# Substitutions in a minibinder against the molybdopterin synthase sulfur carrier subunit

The target is the molybdopterin synthase sulfur carrier subunit from Nitrosomonadales.

Target sequence: MQIKILYFGRPSENLKLSDEMVEVPSDISTLSELLAWLRLRGDNWAQELTEARVRCAINQEFSAWTAEIRDKDEVALFSPISGG

Starting binder sequence: PPLTGEERRILVGRSQRIVRASVRALKLFNRLARAGGISPRVDRIIKRAAERALAGAQRFVEEHQ

Modelled complex:
Amino acid sequence: MQIKILYFGRPSENLKLSDEMVEVPSDISTLSELLAWLRLRGDNWAQELTEARVRCAINQEFSAWTAEIRDKDEVALFSPISGG
Amino acid sequence: PPLTGEERRILVGRSQRIVRASVRALKLFNRLARAGGISPRVDRIIKRAAERALAGAQRFVEEHQ
Repeated sequence: MQIKILYFGRPSENLKLSDEMVEVPSDISTLSELLAWLRLRGDNWAQELTEARVRCAINQEFSAWTAEIRDKDEVALFSPISGG
Repeated sequence: PPLTGEERRILVGRSQRIVRASVRALKLFNRLARAGGISPRVDRIIKRAAERALAGAQRFVEEHQ
């Protein structure tokens, strides 16, 4: 399946990437599985993309890590860090 | 007093609208920055505001879902 991934905040800065189109393996169906698959890209990815550090939205709606992803979805990954 | 199920649903819905607006703003500013249509300072200011709104809305949804 093909999806668009948007990176905002710390993930975007540290991975030096604002967005990408990806072909996701057919055996990946949830945001949690997608995140694990992205972490395999390298150490910087594994360090930045954890469920503790980032949150996600599908098609502009905040979504749980158990939510399913579908072909042509837009997945946003962003930091929950709030300013004081 | 604790929130009723309906009150929680309404506030979660409001928080989701904030997430939607914030993601839309961030997408727009990524596109404008890529096209050279905004200064890096303006881009940073807007993105920080949207990220702050996302963090607040996200905490509320996690606490009440």

Every structure and binding outcome here is a computed prediction, with no measurement behind it.

1. The first substitution, methionine in place of Val61, is predicted to enhance affinity. Both side chains rest against target Phe62 from the binder's second helix, and the longer, more flexible methionine may fit the ring better. Contacts also shift elsewhere, with binder Gln16 gaining a hydrogen bond to target Glu61 and binder Ala55 reaching target Ile81, so the gain need not be local. This variant becomes the incumbent, the design to beat.

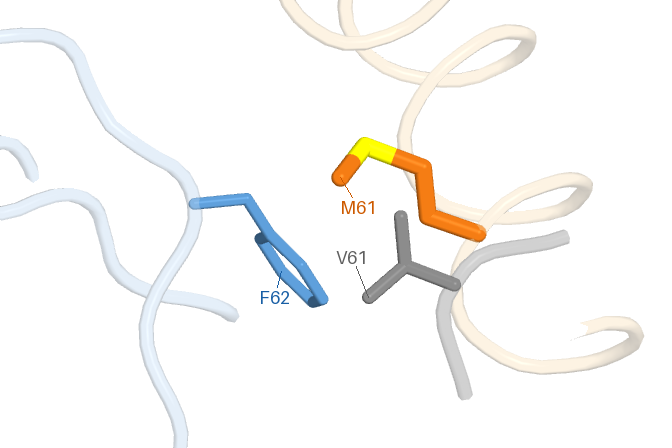
Methionine (orange) in place of binder Val61 (gray), with target Phe62 (blue). Throughout, dashed lines are the polar contacts of just the one model drawn; the description keeps to bonds found in a majority of the models.

2. With asparagine in place of Arg20, threonine in place of Arg24 and valine in place of Lys27, the modelled complex seems more loosely bound. In the incumbent's first helix, both arginines contact target Gln60, while Arg20 and Lys27 form salt bridges to target Glu61 and Glu74 respectively. The variant cannot be placed reliably. Removing three long, basic side chains near acidic partners is a plausible cost, though their shares cannot be separated.

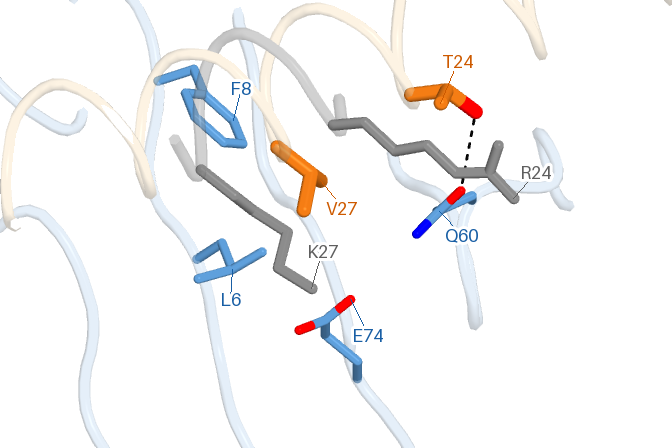
Valine in place of binder Lys27 and threonine in place of Arg24, with target Leu6, Phe8, Gln60 and Glu74.

3. The binder with glutamine in place of Arg59 is expected to bind about as avidly as the incumbent. This second-helix arginine only grazes target Ile81, Gly83 and Gly84. Glutamine settles more closely against Ile81, but that peripheral contact apparently adds little, and Arg59 stays.

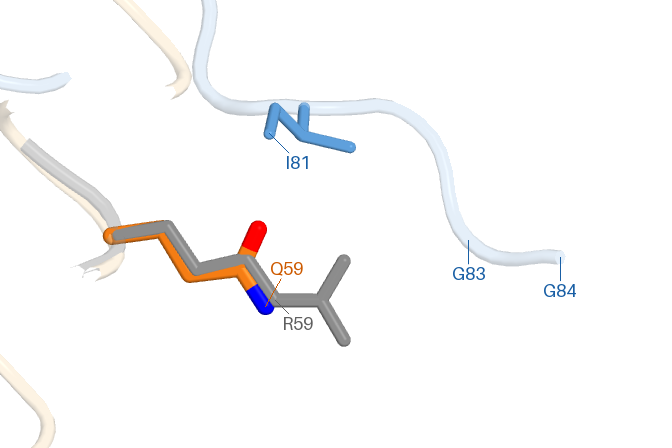
Glutamine in place of binder Arg59, with target Ile81, Gly83 and Gly84.

4. Against the incumbent, the variant with isoleucine in place of Val19, tryptophan in place of Asn30 and phenylalanine in place of Leu54 ranks far lower for predicted binding. Binder Val19 and Asn30 only skim the target, whereas Leu54 makes a hydrophobic contact with target Phe78. All three replacements are larger, so crowding is possible, but there is no trustworthy bound arrangement in which to check.

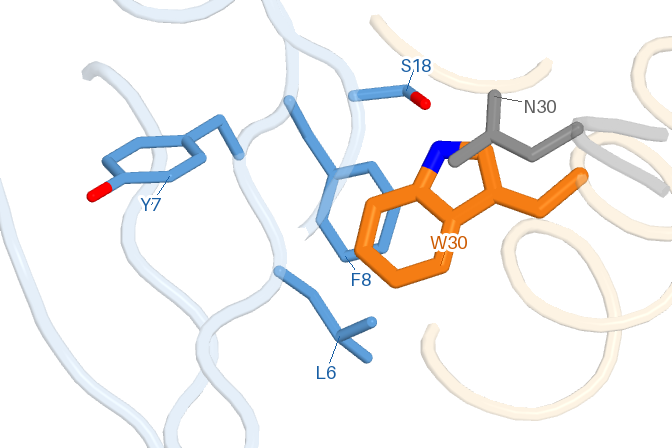
Tryptophan in place of binder Asn30, overlaid on the incumbent's pose, with target Leu6, Tyr7, Phe8 and Ser18.

5. Proline in place of Ala55 is predicted to be strongly affinity-reducing. The alanine lies within the second helix, against target Pro80 and Ile81. The variant's position on the target is uncertain, but proline lacks the amide hydrogen that a helix needs and probably distorts this stretch of the binding surface.

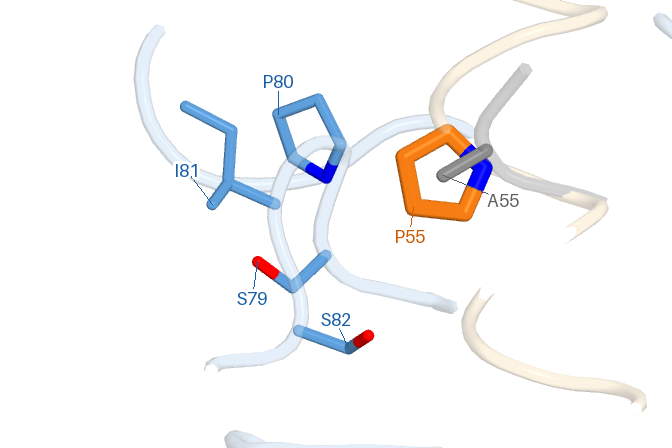
Proline in place of binder Ala55, with target Ser79, Pro80, Ile81 and Ser82.

6. With leucine in place of Arg20, the computed complex seems far more loosely bound. The arginine lies along target Gln60 and pairs with target Glu61. Leucine's contacts cannot be assigned with confidence, but a shorter, branched hydrocarbon seems a poor match for this polar patch. The incumbent keeps Arg20.

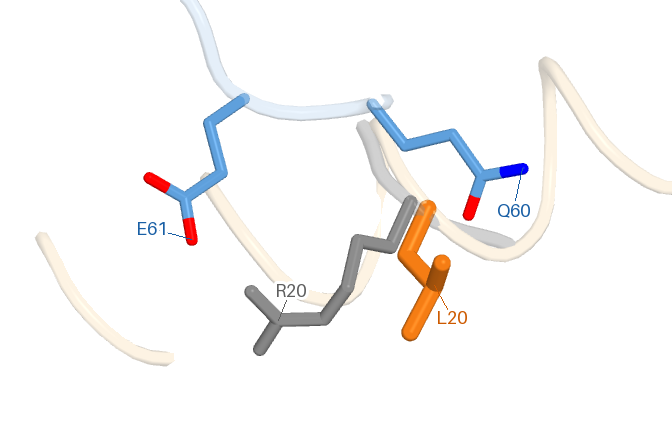
Leucine in place of binder Arg20, with target Gln60 and Glu61.

7. The binder with serine in place of Glu51 is expected to bind less avidly than the incumbent. From the second helix, the glutamate reaches a target loop, touching Gly9 and hydrogen bonding to its backbone. Serine may be too short to span that gap, although the variant yields no dependable geometry to confirm it.

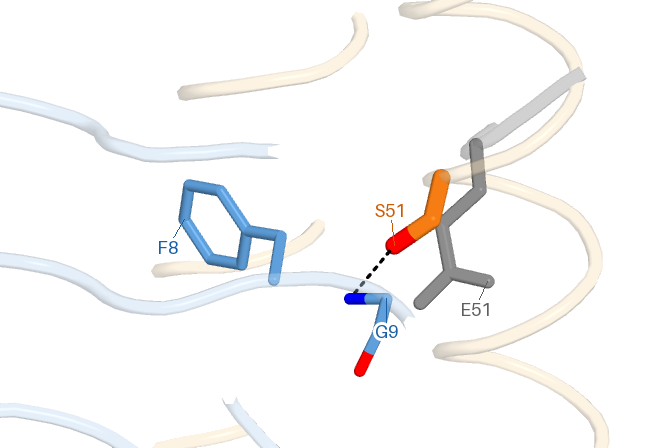
Serine in place of binder Glu51, with target Phe8 and Gly9.

8. The variant with tyrosine in place of Gln16, phenylalanine in place of Asn30 and tryptophan in place of Glu62 ranks far below the incumbent for predicted binding. Binder Gln16 hydrogen bonds to target Glu61 and the backbone of target Phe62, binder Glu62 forms a salt bridge with target Arg55, and binder Asn30 is marginal. The aromatics may sacrifice polar pairings while adding bulk, but the binding mode is unresolved and none can be blamed alone.

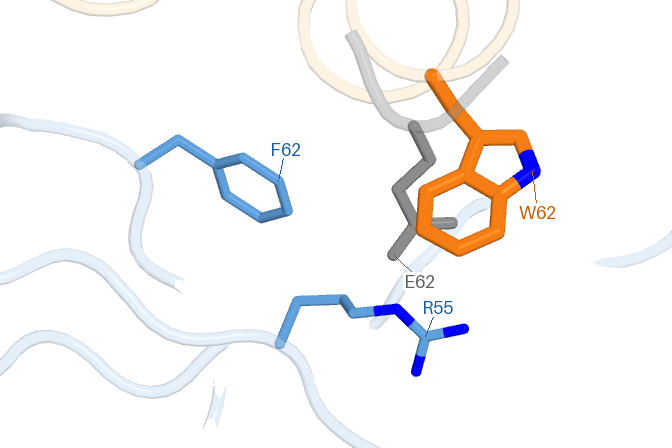
Tryptophan in place of binder Glu62, overlaid on the incumbent's pose, with target Arg55 and Phe62.

9. Alanine in place of Gln58 is predicted to be strongly affinity-enhancing. The glutamine, on the second helix, sits among target Arg55, Phe62, Phe78 and Pro80. Alanine touches only the two phenylalanines, and binder Val23 now reaches target Phe8. A methyl group probably suits this aromatic surface better than a bulky polar amide and lets the helices seat more closely. This variant becomes the incumbent.

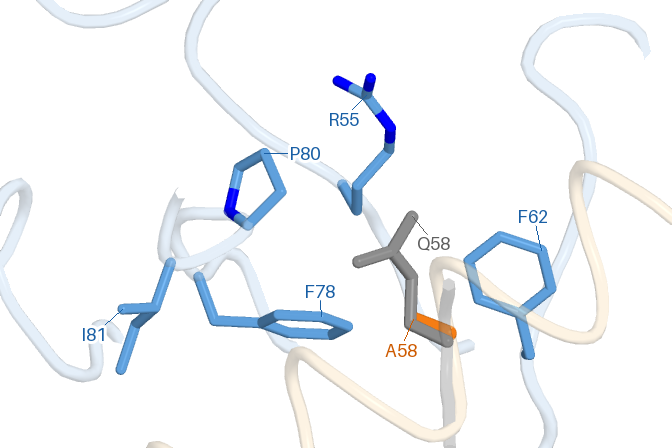
Alanine in place of binder Gln58, with target Arg55, Phe62, Phe78, Pro80 and Ile81.

10. With glutamine in place of Val23, tyrosine in place of Arg34 and methionine in place of Glu51, the modelled complex seems far more loosely bound. Gln23 keeps valine's neighbours but brings a polar group to target Phe8. Tyr34 loses the arginine's hydrogen bond to target Ser18 and salt bridge to target Asp19. Met51 lies against target Phe8 and Gly9 without the backbone hydrogen bond. Any of these could contribute.

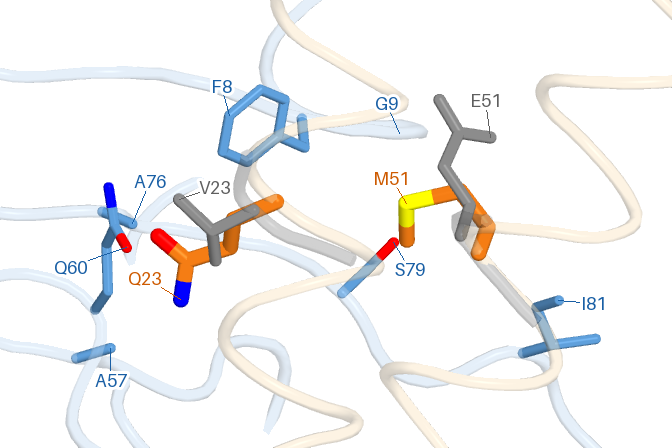
Methionine in place of binder Glu51 and glutamine in place of Val23, with target residues including Phe8, Gly9 and Gln60.

11. The binder with lysine in place of Gly37 is expected to bind about as avidly as the incumbent. The position is in a binder loop, and neither residue makes a lasting contact with the target, which presumably explains the indifference. The incumbent stands.

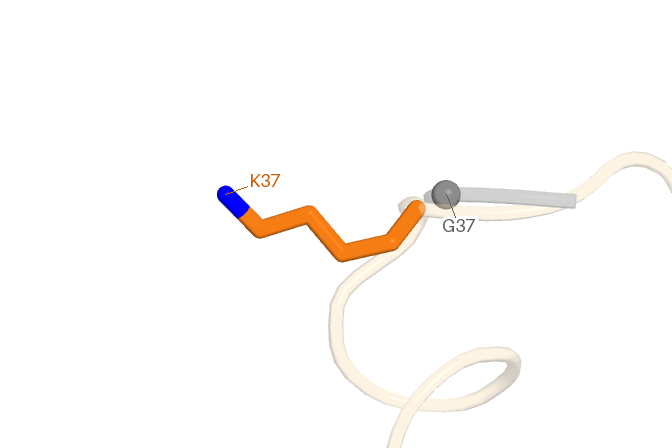
Lysine in place of binder Gly37, with no target residue near enough to draw.

12. Against the incumbent, the variant with isoleucine in place of Val23, lysine in place of Gly37 and valine in place of Met61 ranks higher for predicted binding. Ile23 offers a little more hydrocarbon to the same target residues, Phe8 and Gln60; Lys37 remains free of the target; and Val61 still meets target Phe62. Target Glu61 gains a contact with binder Val19 but loses its hydrogen bond to binder Gln16 and salt bridge to binder Arg20. Better filling at position 23 is conceivable, but that substitution is not tested alone. All three pass into the new incumbent.

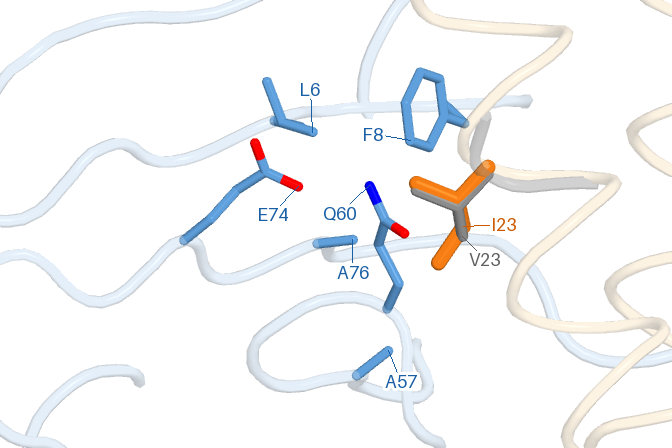
Isoleucine in place of binder Val23, with target residues including Leu6, Phe8, Ala57 and Gln60.

13. The combination of asparagine in place of Gln16, arginine in place of Lys27 and threonine in place of Arg34 is predicted to reduce affinity. Arg27 preserves the contact with target Leu6 and the salt bridge to target Glu74. Asn16, however, loses the hydrogen bond to the target's Phe62 backbone, and Thr34 lets go of target Ser18 and Asp19. Lost reach is a reasonable reading, and the return of binder Arg20's salt bridge does not compensate.

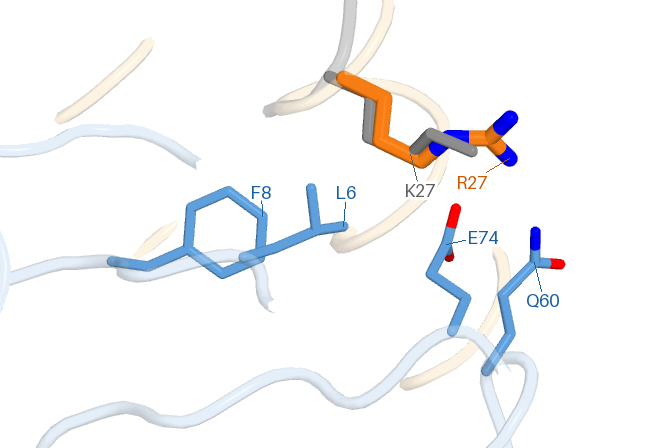
Arginine in place of binder Lys27, with target Leu6, Phe8, Gln60 and Glu74.

14. With glutamine in place of Glu51, the computed complex seems about as tightly bound. Glutamate hydrogen bonds to the target's Gly9 backbone but sits near the like charge of target Glu13. Glutamine merely brushes target Phe8 and Gly9, so the lost bond and the relieved repulsion may cancel. Given serine's result in step 7, length may matter more than charge. Glu51 stays.

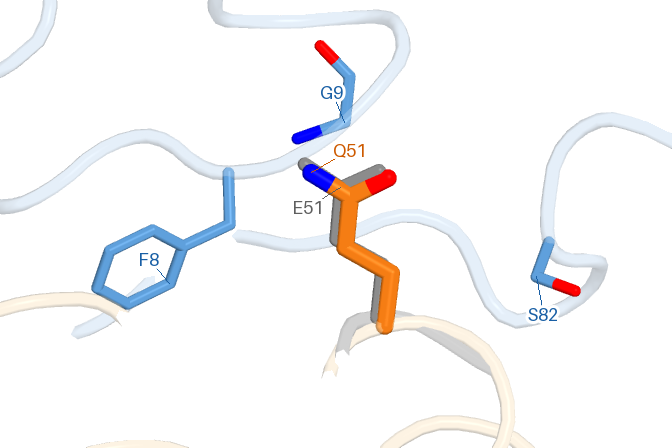
Glutamine in place of binder Glu51, with target Phe8, Gly9 and Ser82.

15. The binder with serine in place of Ala58 is expected to bind about as avidly as the incumbent. Serine meets target Phe62 and Phe78 just as alanine does. Tolerance of a hydroxyl suggests that small size counts for more here than strict hydrophobicity. Alanine is retained.

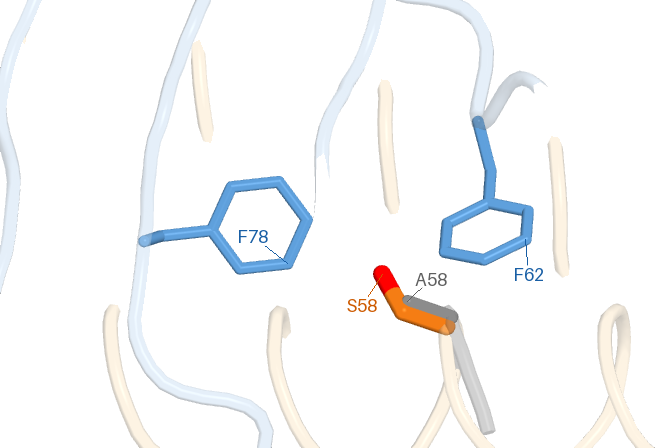
Serine in place of binder Ala58, with target Phe62 and Phe78.

16. The variant with isoleucine in place of Glu51, valine in place of Ala55 and isoleucine in place of Ala58 ranks far below the incumbent for predicted binding. Ile51 trades the hydrogen bond to target Gly9 for contacts with target Phe8 and Ile81. Val55 keeps target Pro80 but loses Ile81, and Ile58 extends to target Arg55. Three beta-branched side chains on one face may crowd the interface or strain the helix, with individual effects unknown.

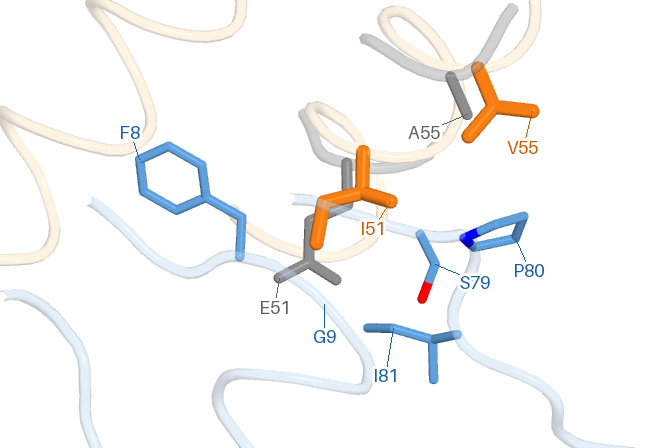
Isoleucine in place of binder Glu51 and valine in place of Ala55, with target Phe8, Gly9, Ser79, Pro80 and Ile81.

17. Leucine in place of Arg24 is predicted to be affinity-neutral. Both lie against target Gln60, but only arginine can hydrogen bond to it. In the variant, binder Arg20 picks up a hydrogen bond to Gln60, which may cover the loss. The incumbent is unchanged.

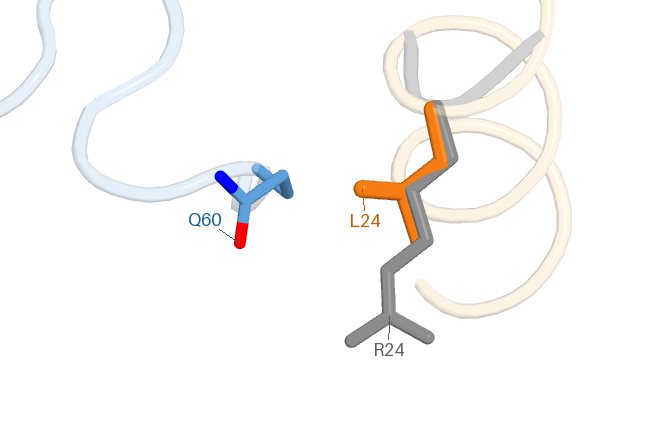
Leucine in place of binder Arg24, with target Gln60.

18. With valine in place of Ala58, the modelled complex seems more loosely bound. Valine keeps target Phe62 and Phe78 and also reaches target Arg55, as glutamine and isoleucine do, while binder Glu51 sits less snugly against target Gly9. The extra bulk probably props the second helix away from its best position, so Ala58 stays.

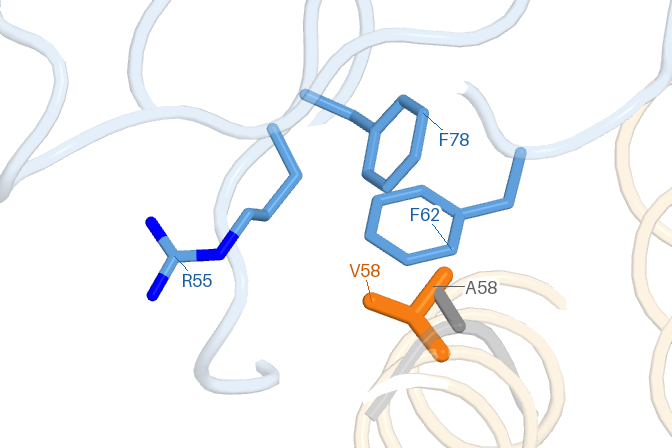
Valine in place of binder Ala58, with target Arg55, Phe62 and Phe78.

19. The binder with serine in place of Ala55 is expected to bind about as avidly as the incumbent. Serine keeps the contact with target Ile81, gives up target Pro80 and adds a hydrogen bond to the backbone of target Ser79. The exchange appears even and is not carried forward.

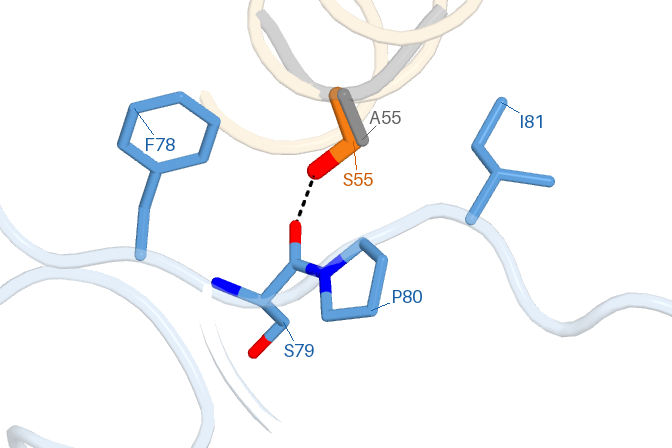
Serine in place of binder Ala55, with target Phe78, Ser79, Pro80 and Ile81.

The best design of the series is the incumbent from step 12, which ranks far above the start for predicted binding and has a confidently modelled interface. It carries isoleucine in place of Val23, lysine in place of Gly37 and alanine in place of Gln58, with position 61 back at valine.

Final binder sequence: PPLTGEERRILVGRSQRIVRASIRALKLFNRLARAGKISPRVDRIIKRAAERALAGAARFVEEHQ

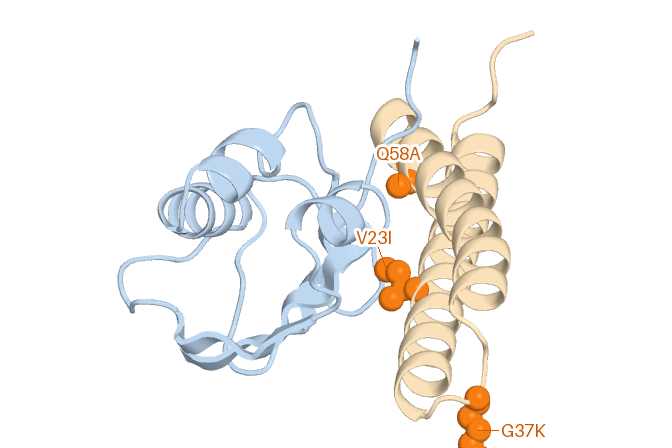
The whole final complex, with the target pale blue, the binder pale orange and the side chains that differ from the start as orange spheres.

The predictions favor a binder that covers the target's three interface phenylalanines with aliphatic side chains: binder Ile23 and Leu26 on target Phe8, binder Leu54 and Ala58 on target Phe78, and binder Ala58 and Val61 on target Phe62. The clearest preference is for a small residue at binder position 58, where alanine or serine does better than valine or glutamine. Position 55 also accepts alanine or serine, but not proline.

Around this core, they favor long polar side chains, with arginine over leucine at binder position 20 and glutamate or glutamine over serine at 51. The best design also pairs binder Gln16 with the target's Phe62 backbone, and binder Lys27, Arg34, Arg44 and Glu62 with target Glu74, Asp19, Glu13 and Arg55 respectively, though none of these is tested singly. Binder positions 24, 37 and 59 tolerate the single substitutions tried. Combinations that shorten several polar side chains, or load the binding face with aromatic or beta-branched bulk, are predicted to weaken binding and are best avoided.